Designing an antibody Fv against a Chitinophaga DUF1292 domain-containing protein

Target sequence: MQRKTIYINYNGENTQVDVEDTGTERSFLVYIAGDEGHLNISVKTDSEGNENWYEGEQATPRAKEIGELIELATM

Starting Fv, with VH and VL each numbered sequentially: VH: EVQLVQSGAEVKEPGSSVKVSCKASGGTFSNLAISWVRQAPGQGLEWMGVILVSKGITNYAQKFQGRVTITADESTTTVYMELSSLRSDDTALYYCARINRVEDDDDYAFAIFDPWGQGTLVTVSS VL: AIRMTQSPSSLSASVGDRVTITCRASQSVLSYLNWYQQKPGKAPKVLIYGASSLQSGVPSRFSGSGSGTDFTLTISRLQPEDFATYYCQQTLTVPPSFGGGTKVEIK

Predicted complex (target, then binder):
Amino acid sequence: MQRKTIYINYNGENTQVDVEDTGTERSFLVYIAGDEGHLNISVKTDSEGNENWYEGEQATPRAKEIGELIELATM
Amino acid sequence: EVQLVQSGAEVKEPGSSVKVSCKASGGTFSNLAISWVRQAPGQGLEWMGVILVSKGITNYAQKFQGRVTITADESTTTVYMELSSLRSDDTALYYCARINRVEDDDDYAFAIFDPWGQGTLVTVSS
Amino acid sequence: AIRMTQSPSSLSASVGDRVTITCRASQSVLSYLNWYQQKPGKAPKVLIYGASSLQSGVPSRFSGSGSGTDFTLTISRLQPEDFATYYCQQTLTVPPSFGGGTKVEIK
């Protein structure tokens, strides 16, 4: 497993993101400032070709916001 | 090979809006990430926002949130920046720039702004 | 946003001088630091990326060093064409903030 670290500005805080390359799905460990542990963020493509961002198994507005910051950081 | 050509200079009244175009050629338009950066006379560079064309994802500097909108038109390979509620301190040279990724000797990738458009002077009369 | 502070804001030097410009970040940007040169009437052009990597086509008298919060651009032998304003830029996070610039004037 290759790990890469990127950084995003989430809620005004410099936030570490570890990229997990599992080969089939883009997933990320997001370390929210002030929180213990991490969020599991992933992106999946649906049958219409749309990308949807998940925190764990749930597509949430927070996951979408974090996902957009990740896309900008990796552009 | 990517080139960015911007629309011409504009003179605007306070309270109005301006929409500056940035036409891209070379490369694949949908793969572009385009930032807008302005520079007031005699001042430094100020980042305004970015668009990731393929996904329509935008991000704006806090100072401009609510006044700036960046859009892309695939059919004309043109990115637009619109700034509303203009005031005299919005007088500046407005640049578009492509965010490109380059690798160092150790194969780490870094984002740079290259190329830049030629700049568009927007003057807000007082 | 990460604030970038350049110093000095301006300097004067003679052709042949060694010139040093510094950039300090309000928090670590690791090595995600670029240097740009801007001549009057022109768009900025990248000189250095990743703190120390020289962009293709840039003369070897330009060099960059540093990591974390403190960075330096050095011109080892100033030439007449180096009259310009220089900007640092962090690219660790969005917004990718610029320093305030350093104007280099040739005596």
């Amino acid at each position: 497993m290759q790990r890469k670290t990127i950084y995003i500005n989430y809620n005004g805080e410099n936030t570490q993101v570890d990229v997990e390359d599992t080969g089939t799905e883009r997933s990320f460990l997001v370390y929210i400032a002030g929180d213990e542990g991490h969020l599991n963020i992933s992106v999946k493509t649906d049958s219409e070709g749309n990308e949807n961002w998940y925190e764990g198994e749930q597509a949430t507005p927070r996951a979408k916001e974090i996902g957009e910051l990740i896309e900008l950081a990796t552009m | 090979e990517v080139q960015l050509v911007q629309s011409g200079a504009e003179v605007k009244e306070p309270g109005s809006s301006v929409k500056v175009s940035c036409k891209a050629s070379g490369g694949t338009f949908s793969n572009l990430a385009i930032s807008w950066v302005r520079q007031a006379p005699g001042q430094g560079l100020e980042w305004m926002g970015v668009i990731l064309v393929s996904k329509g994802i935008t991000n704006y500097a806090q100072k401009f949130q609510g006044r700036v909108t960046i859009t892309a038109d695939e059919s004309t390979t043109t990115v637009y920046m619109e700034l509303s509620s203009l005031r005299s301190d919005d007088t500046a040279l407005y640049y578009c720039a492509r965010i490109n990724r380059v690798e160092d000797d150790d194969d780490y990738a870094f984002a740079i702004f290259d190329p830049w458009g030629q700049g568009t002077l927007v003057t807000v009369s007082s | 946003a990460i604030r970038m502070t350049q110093s000095p804001s301006s300097l004067s030097a003679s052709v042949g001088d060694r010139v040093t410009i510094t950039c300090r970040a309000s928090q670590s940007v690791l090595s995600y630091l670029n240097w740009y040169q801007q001549k009057p009437g022109k768009a900025p052009k990248v000189l250095i990326y990743g703190a120390s990597s020289l962009q293709s086509g840039v003369p070897s008298r330009f060099s960059g060093s540093g990591s974390g919060t403190d960075f330096t651009l050095t011109i080892s032998r100033l030439q007449p064409e180096d009259f310009a304003t220089y900007y640092c830029q962090q690219t660790l996070t969005v917004p990718p903030s610029f320093g305030g610039g350093t104007k280099v004037e040739i005596k």

All structures and outcomes here are a model's predictions, plausible but untested by experiment.

1. What happens when VH K55R exchanges one positive side chain for another in CDR-H2? Result: the variant scores below the starting sequence, which remains the parent. VH K55 forms salt bridges with target E51 and E71 and also lies against E71. Arginine keeps both bridges and avoids the like charge of target R26, but gives up the close fit against E71. That fit may matter more than the repulsion.

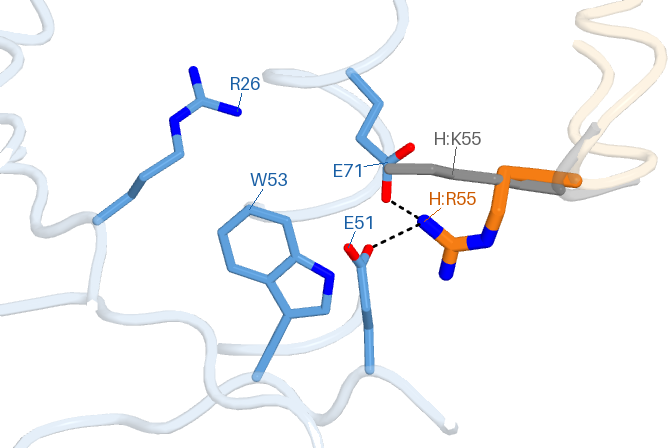
VH K55R near target R26, E51, W53 and E71, with the old side chain gray, the new one orange and target residues blue. Only one of the repeated predictions is pictured each time, with dashes for its possible hydrogen bonds; the text counts only contacts that most of the models share.

2. How does VL P96T, in CDR-L3, fare? Result: a predicted gain, and the change is carried forward. Neither proline nor threonine makes lasting contact with the target, but neighboring VL P95 now rests against target N9. Removing a proline may let the loop settle closer to that strand.

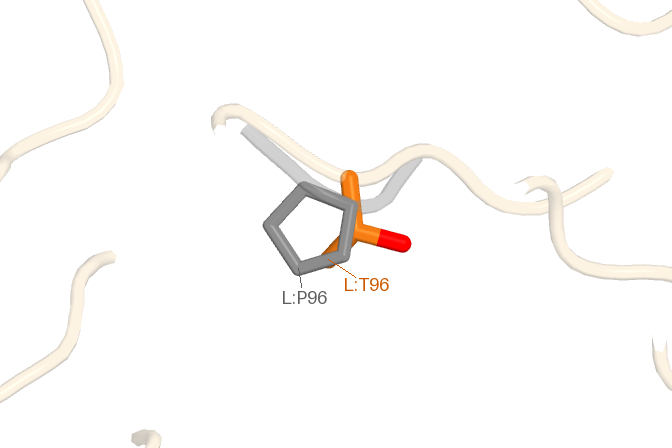
VL P96T, with no target residue close enough to draw.

3. Does removing a negative charge from CDR-H3 with VH D107G matter? Result: the variant scores level with the parent sequence and is set aside. Neither residue engages the target steadily. Elsewhere, target M75 gains VH V50 as a partner and loses VH L52, perhaps an even exchange.

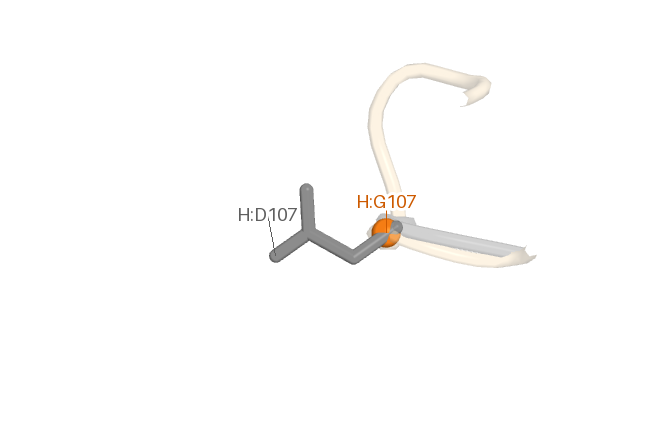
VH D107G, with no target residue in drawing range.

4. What about adding a negative charge to CDR-H1 with VH N31D? Result: predicted binding is essentially unchanged, and the parent sequence stays. Asparagine and aspartate both lack a steady partner on the target, so the charge probably has little to act on.

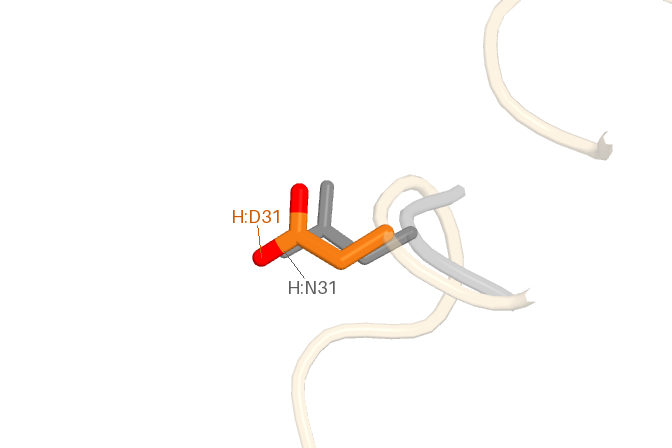
VH N31D, with no target residue near enough to show.

5. Suppose two leucines change together, through VH L52F and VL L30I? Result: a large predicted loss, and the pair is dropped. In the parent sequence, VH L52 sits against target E71 and M75, and VL L30 against target Y7. The variant cannot be placed reliably on the target, so its contacts are unknown. Phenylalanine might crowd the end of the target helix, but this variant does not separate the changes.

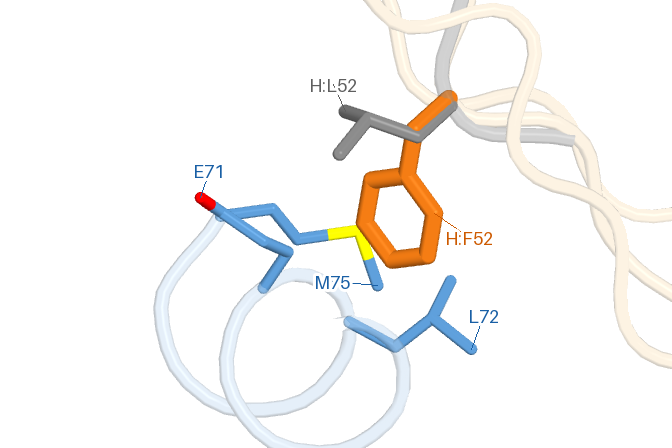
VH L52F laid onto the parent's pose, beside target E71, L72 and M75.

6. What follows from pairing VH Y108L in CDR-H3 with VL P95D in CDR-L3? Result: the variant is predicted to bind more tightly and becomes the parent sequence. VL D95 still lies against target N9 and adds a hydrogen bond to it, which a proline side chain cannot offer. VL Q27 also gains a hydrogen bond to target N14, and VL V94 meets target L72. VH position 108 has no steady contact before or after. The aspartate is thus the likelier contributor, though it is not tested alone.

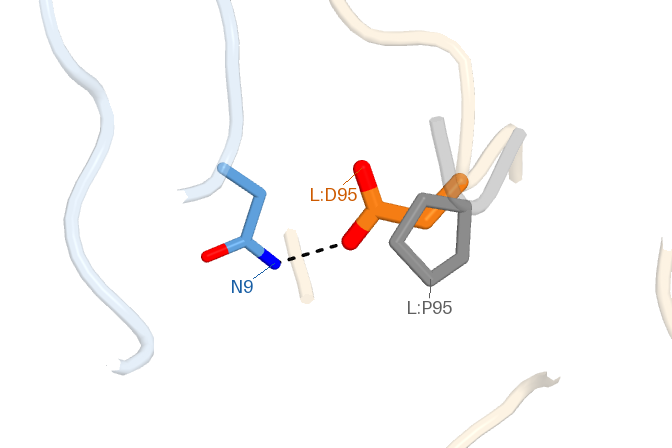
VL P95D beside target N9.

7. How do three beta-branched replacements, VH A33I, VL L92I and VL V94T, affect the design? Result: neither a gain nor a loss is predicted, and none is kept. Each position retains its target partner: M75, Y7 and L72, respectively. VH V50 takes over from VH N59 against target L72, while VH I99 leaves target M75 and VL Q27 loses its hydrogen bond to target N14. These sites seem to tolerate some reshaping, at least in combination.

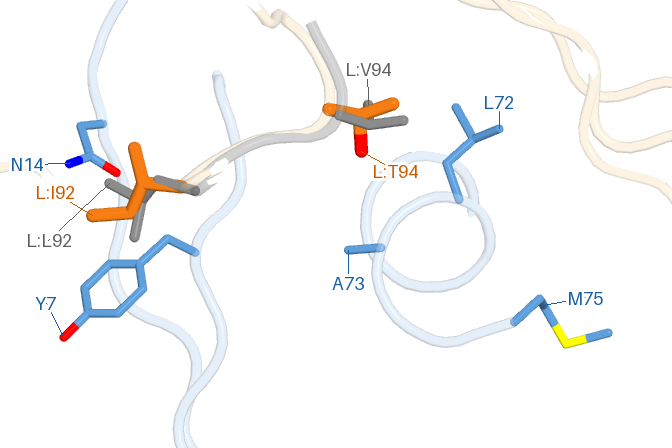
VL L92I and V94T with target Y7, N14, L72, A73 and M75.

8. What if VH K55R comes with VH N59S and VL T93V? Result: the variant scores far below the parent sequence and is discarded. Arginine again keeps the salt bridges without fitting against target E71. The shorter VH S59 only grazes target L72, where asparagine sits closely. VL V93 keeps target Y7 and I8 and also reaches N9. Looser contact along the helix could explain the loss, although removing the threonine hydroxyl may contribute too.

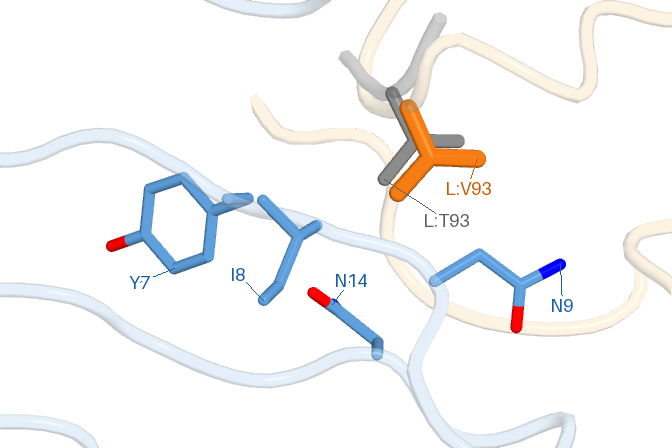
VL T93V with target Y7, I8, N9 and N14.

9. What does VH D107G do now that its neighbor is VH L108? Result: it scores about the same as the parent sequence and is again left out. Neither aspartate nor glycine holds a target contact, suggesting that this side chain matters little in either background.

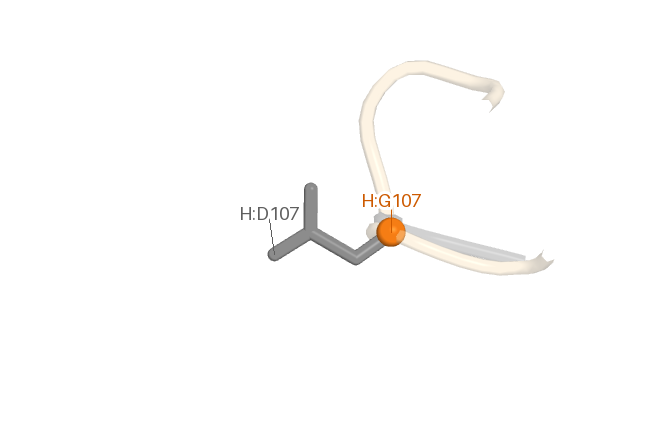
VH D107G, with no target residue close enough to appear.

10. Where does VH K55R lead when joined by two aromatics, VH R101W and VL L92Y? Result: the variant is predicted to bind much more weakly, so the parent sequence stands. The changes touch the salt bridges of VH K55, the hydrogen bond from VH R101 to the backbone of target M75, and the contact of VL L92 with target Y7. No dependable arrangement emerges for the new complex. The rings may be too bulky, but there are no contacts to confirm it.

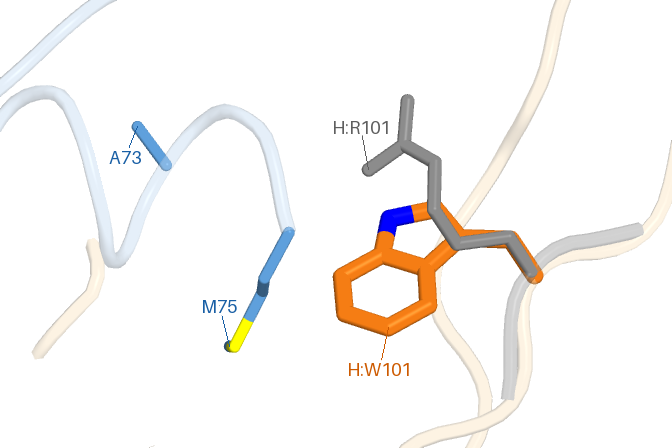
VH R101W laid onto the parent's pose, near target A73 and M75.

11. What comes of combining VH G56D, VH A111F and VL L30I? Result: this variant scores above the parent sequence, and all three changes are carried forward. VH F111 reaches target M75, with which alanine has no steady contact, and an aromatic ring suits methionine's nonpolar, sulfur-bearing side chain. VL I30 preserves the contact with target Y7, VH position 56 remains without a steady partner, and VH V50 settles against target L72. The phenylalanine is a plausible but unisolated cause. Since VL L30I is tolerated here, suspicion in variant 5 falls more on VH L52F.

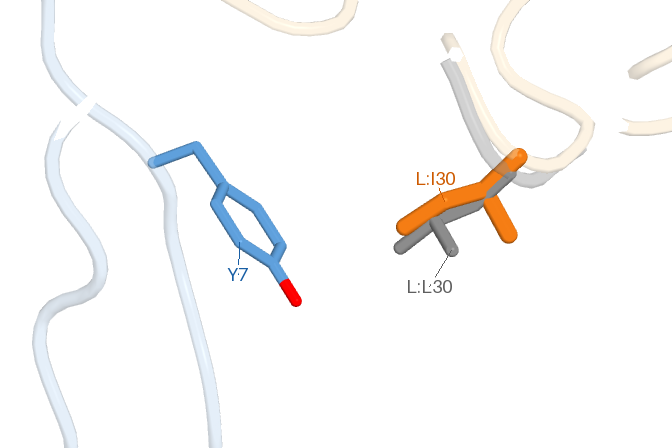
VL L30I beside target Y7.

12. How does the design respond to VH E103W, VL T93L and VL D95Q? Result: the predicted loss is large, and none is adopted. VL Q95 still touches target N9 but lacks aspartate's hydrogen bond. VL L93 keeps target Y7 and I8, while VH W103 loses glutamate's faint contact with target M1. Elsewhere, VH R101 gains a hydrogen bond to the backbone of target T74 and VL V94 meets target A73, but VH V50 leaves target L72. The missing bond to N9 may be part of the cost, which the new contacts apparently cannot repay.

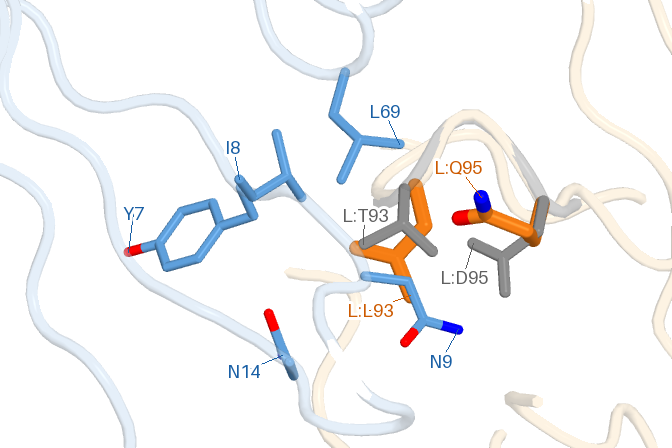
VL T93L and D95Q with target Y7, I8, N9, N14 and L69.

13. What is the effect of VH T58A together with VH L108I? Result: the pair scores far below the parent sequence and is not kept. VH T58 only brushes target L72, and alanine loses even that; VH position 108 has no steady contact either way. VH V50 also parts from target L72. Threonine might support the shape of CDR-H2, but these small contact differences do not explain so large a loss.

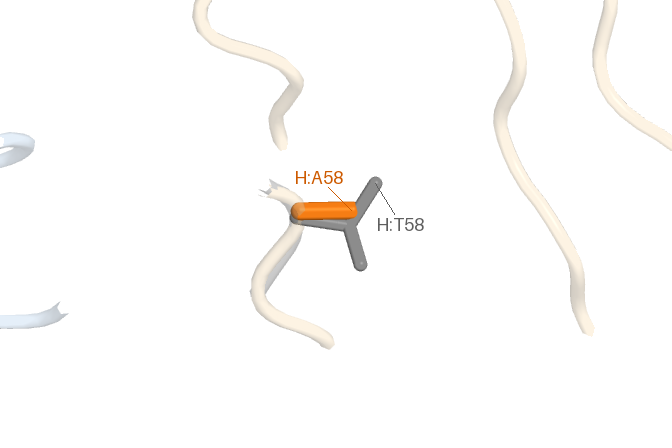
VH T58A, with no target residue within drawing distance.

14. And if the changes are VH T58P, N59Q and F111E? Result: much weaker binding is predicted, and the parent sequence is retained. There, VH N59 lies against target L72, VH T58 skims it, and VH F111 meets target M75. The model finds no trustworthy placement for the variant. Glutamate would put a charge beside methionine, and proline could distort CDR-H2, but neither explanation is isolated.

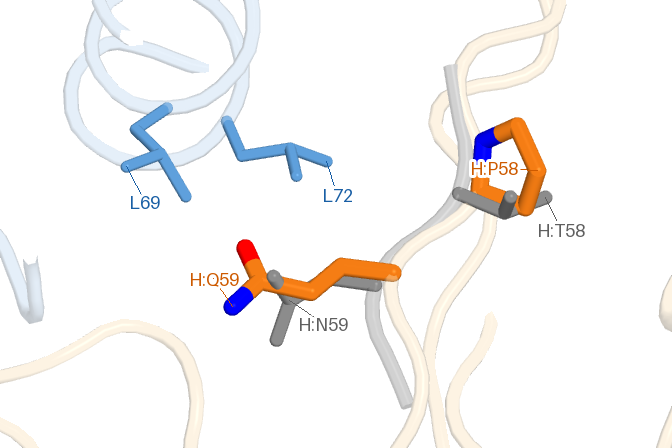
VH N59Q and T58P with target L69 and L72.

15. What do VH E103D, VL Y32N and VL L92D do together? Result: a large predicted loss, leaving the parent sequence in place. VL Y32 both lies against target R3 and hydrogen-bonds to it, VL L92 rests on target Y7, and VH E103 grazes target M1. None of the replacements holds a steady contact. The Fv also shifts, separating VH V50 from target L72, VL Q27 from target N14 and VL T93 from target I8. Small polar side chains probably cannot replace the surfaces that tyrosine and leucine supply.

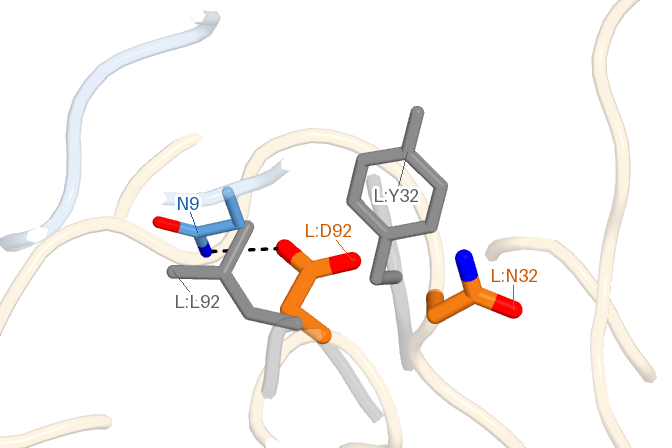
VL L92D and Y32N near target N9, with the old binder laid onto the new pose.

The best design is variant 11, which scores far above the start. It carries VH G56D, Y108L and A111F, with VL L30I, P95D and P96T.

Final sequence: VH: EVQLVQSGAEVKEPGSSVKVSCKASGGTFSNLAISWVRQAPGQGLEWMGVILVSKDITNYAQKFQGRVTITADESTTTVYMELSSLRSDDTALYYCARINRVEDDDDLAFFIFDPWGQGTLVTVSS VL: AIRMTQSPSSLSASVGDRVTITCRASQSVISYLNWYQQKPGKAPKVLIYGASSLQSGVPSRFSGSGSGTDFTLTISRLQPEDFATYYCQQTLTVDTSFGGGTKVEIK

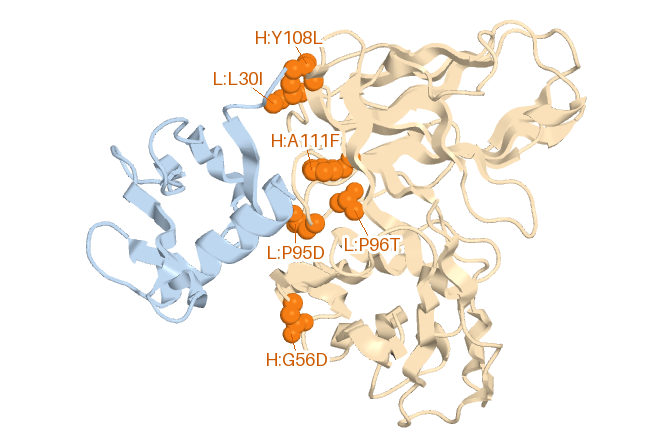
The whole final complex, with the target pale blue, the binder pale orange and side chains that differ from the start as orange spheres.

What, then, does this target want from a binder? The predictions favor mostly nonpolar cover for its helix and the nearby M75. VH A33, L52, I99 and F111 surround target M75, while VH V50, I57 and N59 and VL V94 meet target L72. Lysine is preferred at VH position 55, where it pairs with target E51 and E71 and also fits against the latter.

On the target's strands, the predictions favor aliphatic VL I30 and L92 against Y7, VL T93 across Y7 and I8, and hydrogen bonds from VL D95 to N9 and VL Q27 to N14. The aromatic VL Y32 holds target R3, and threonine is preferred to proline at VL position 96.

They disfavor arginine at VH position 55. With less certainty, because the changes come in groups, they also disfavor large rings at VH positions 52 and 101, acidic residues facing target M75 or Y7, replacing VH T58, VH N59 or VL T93, and giving up the hydrogen bonds to target N9 and R3.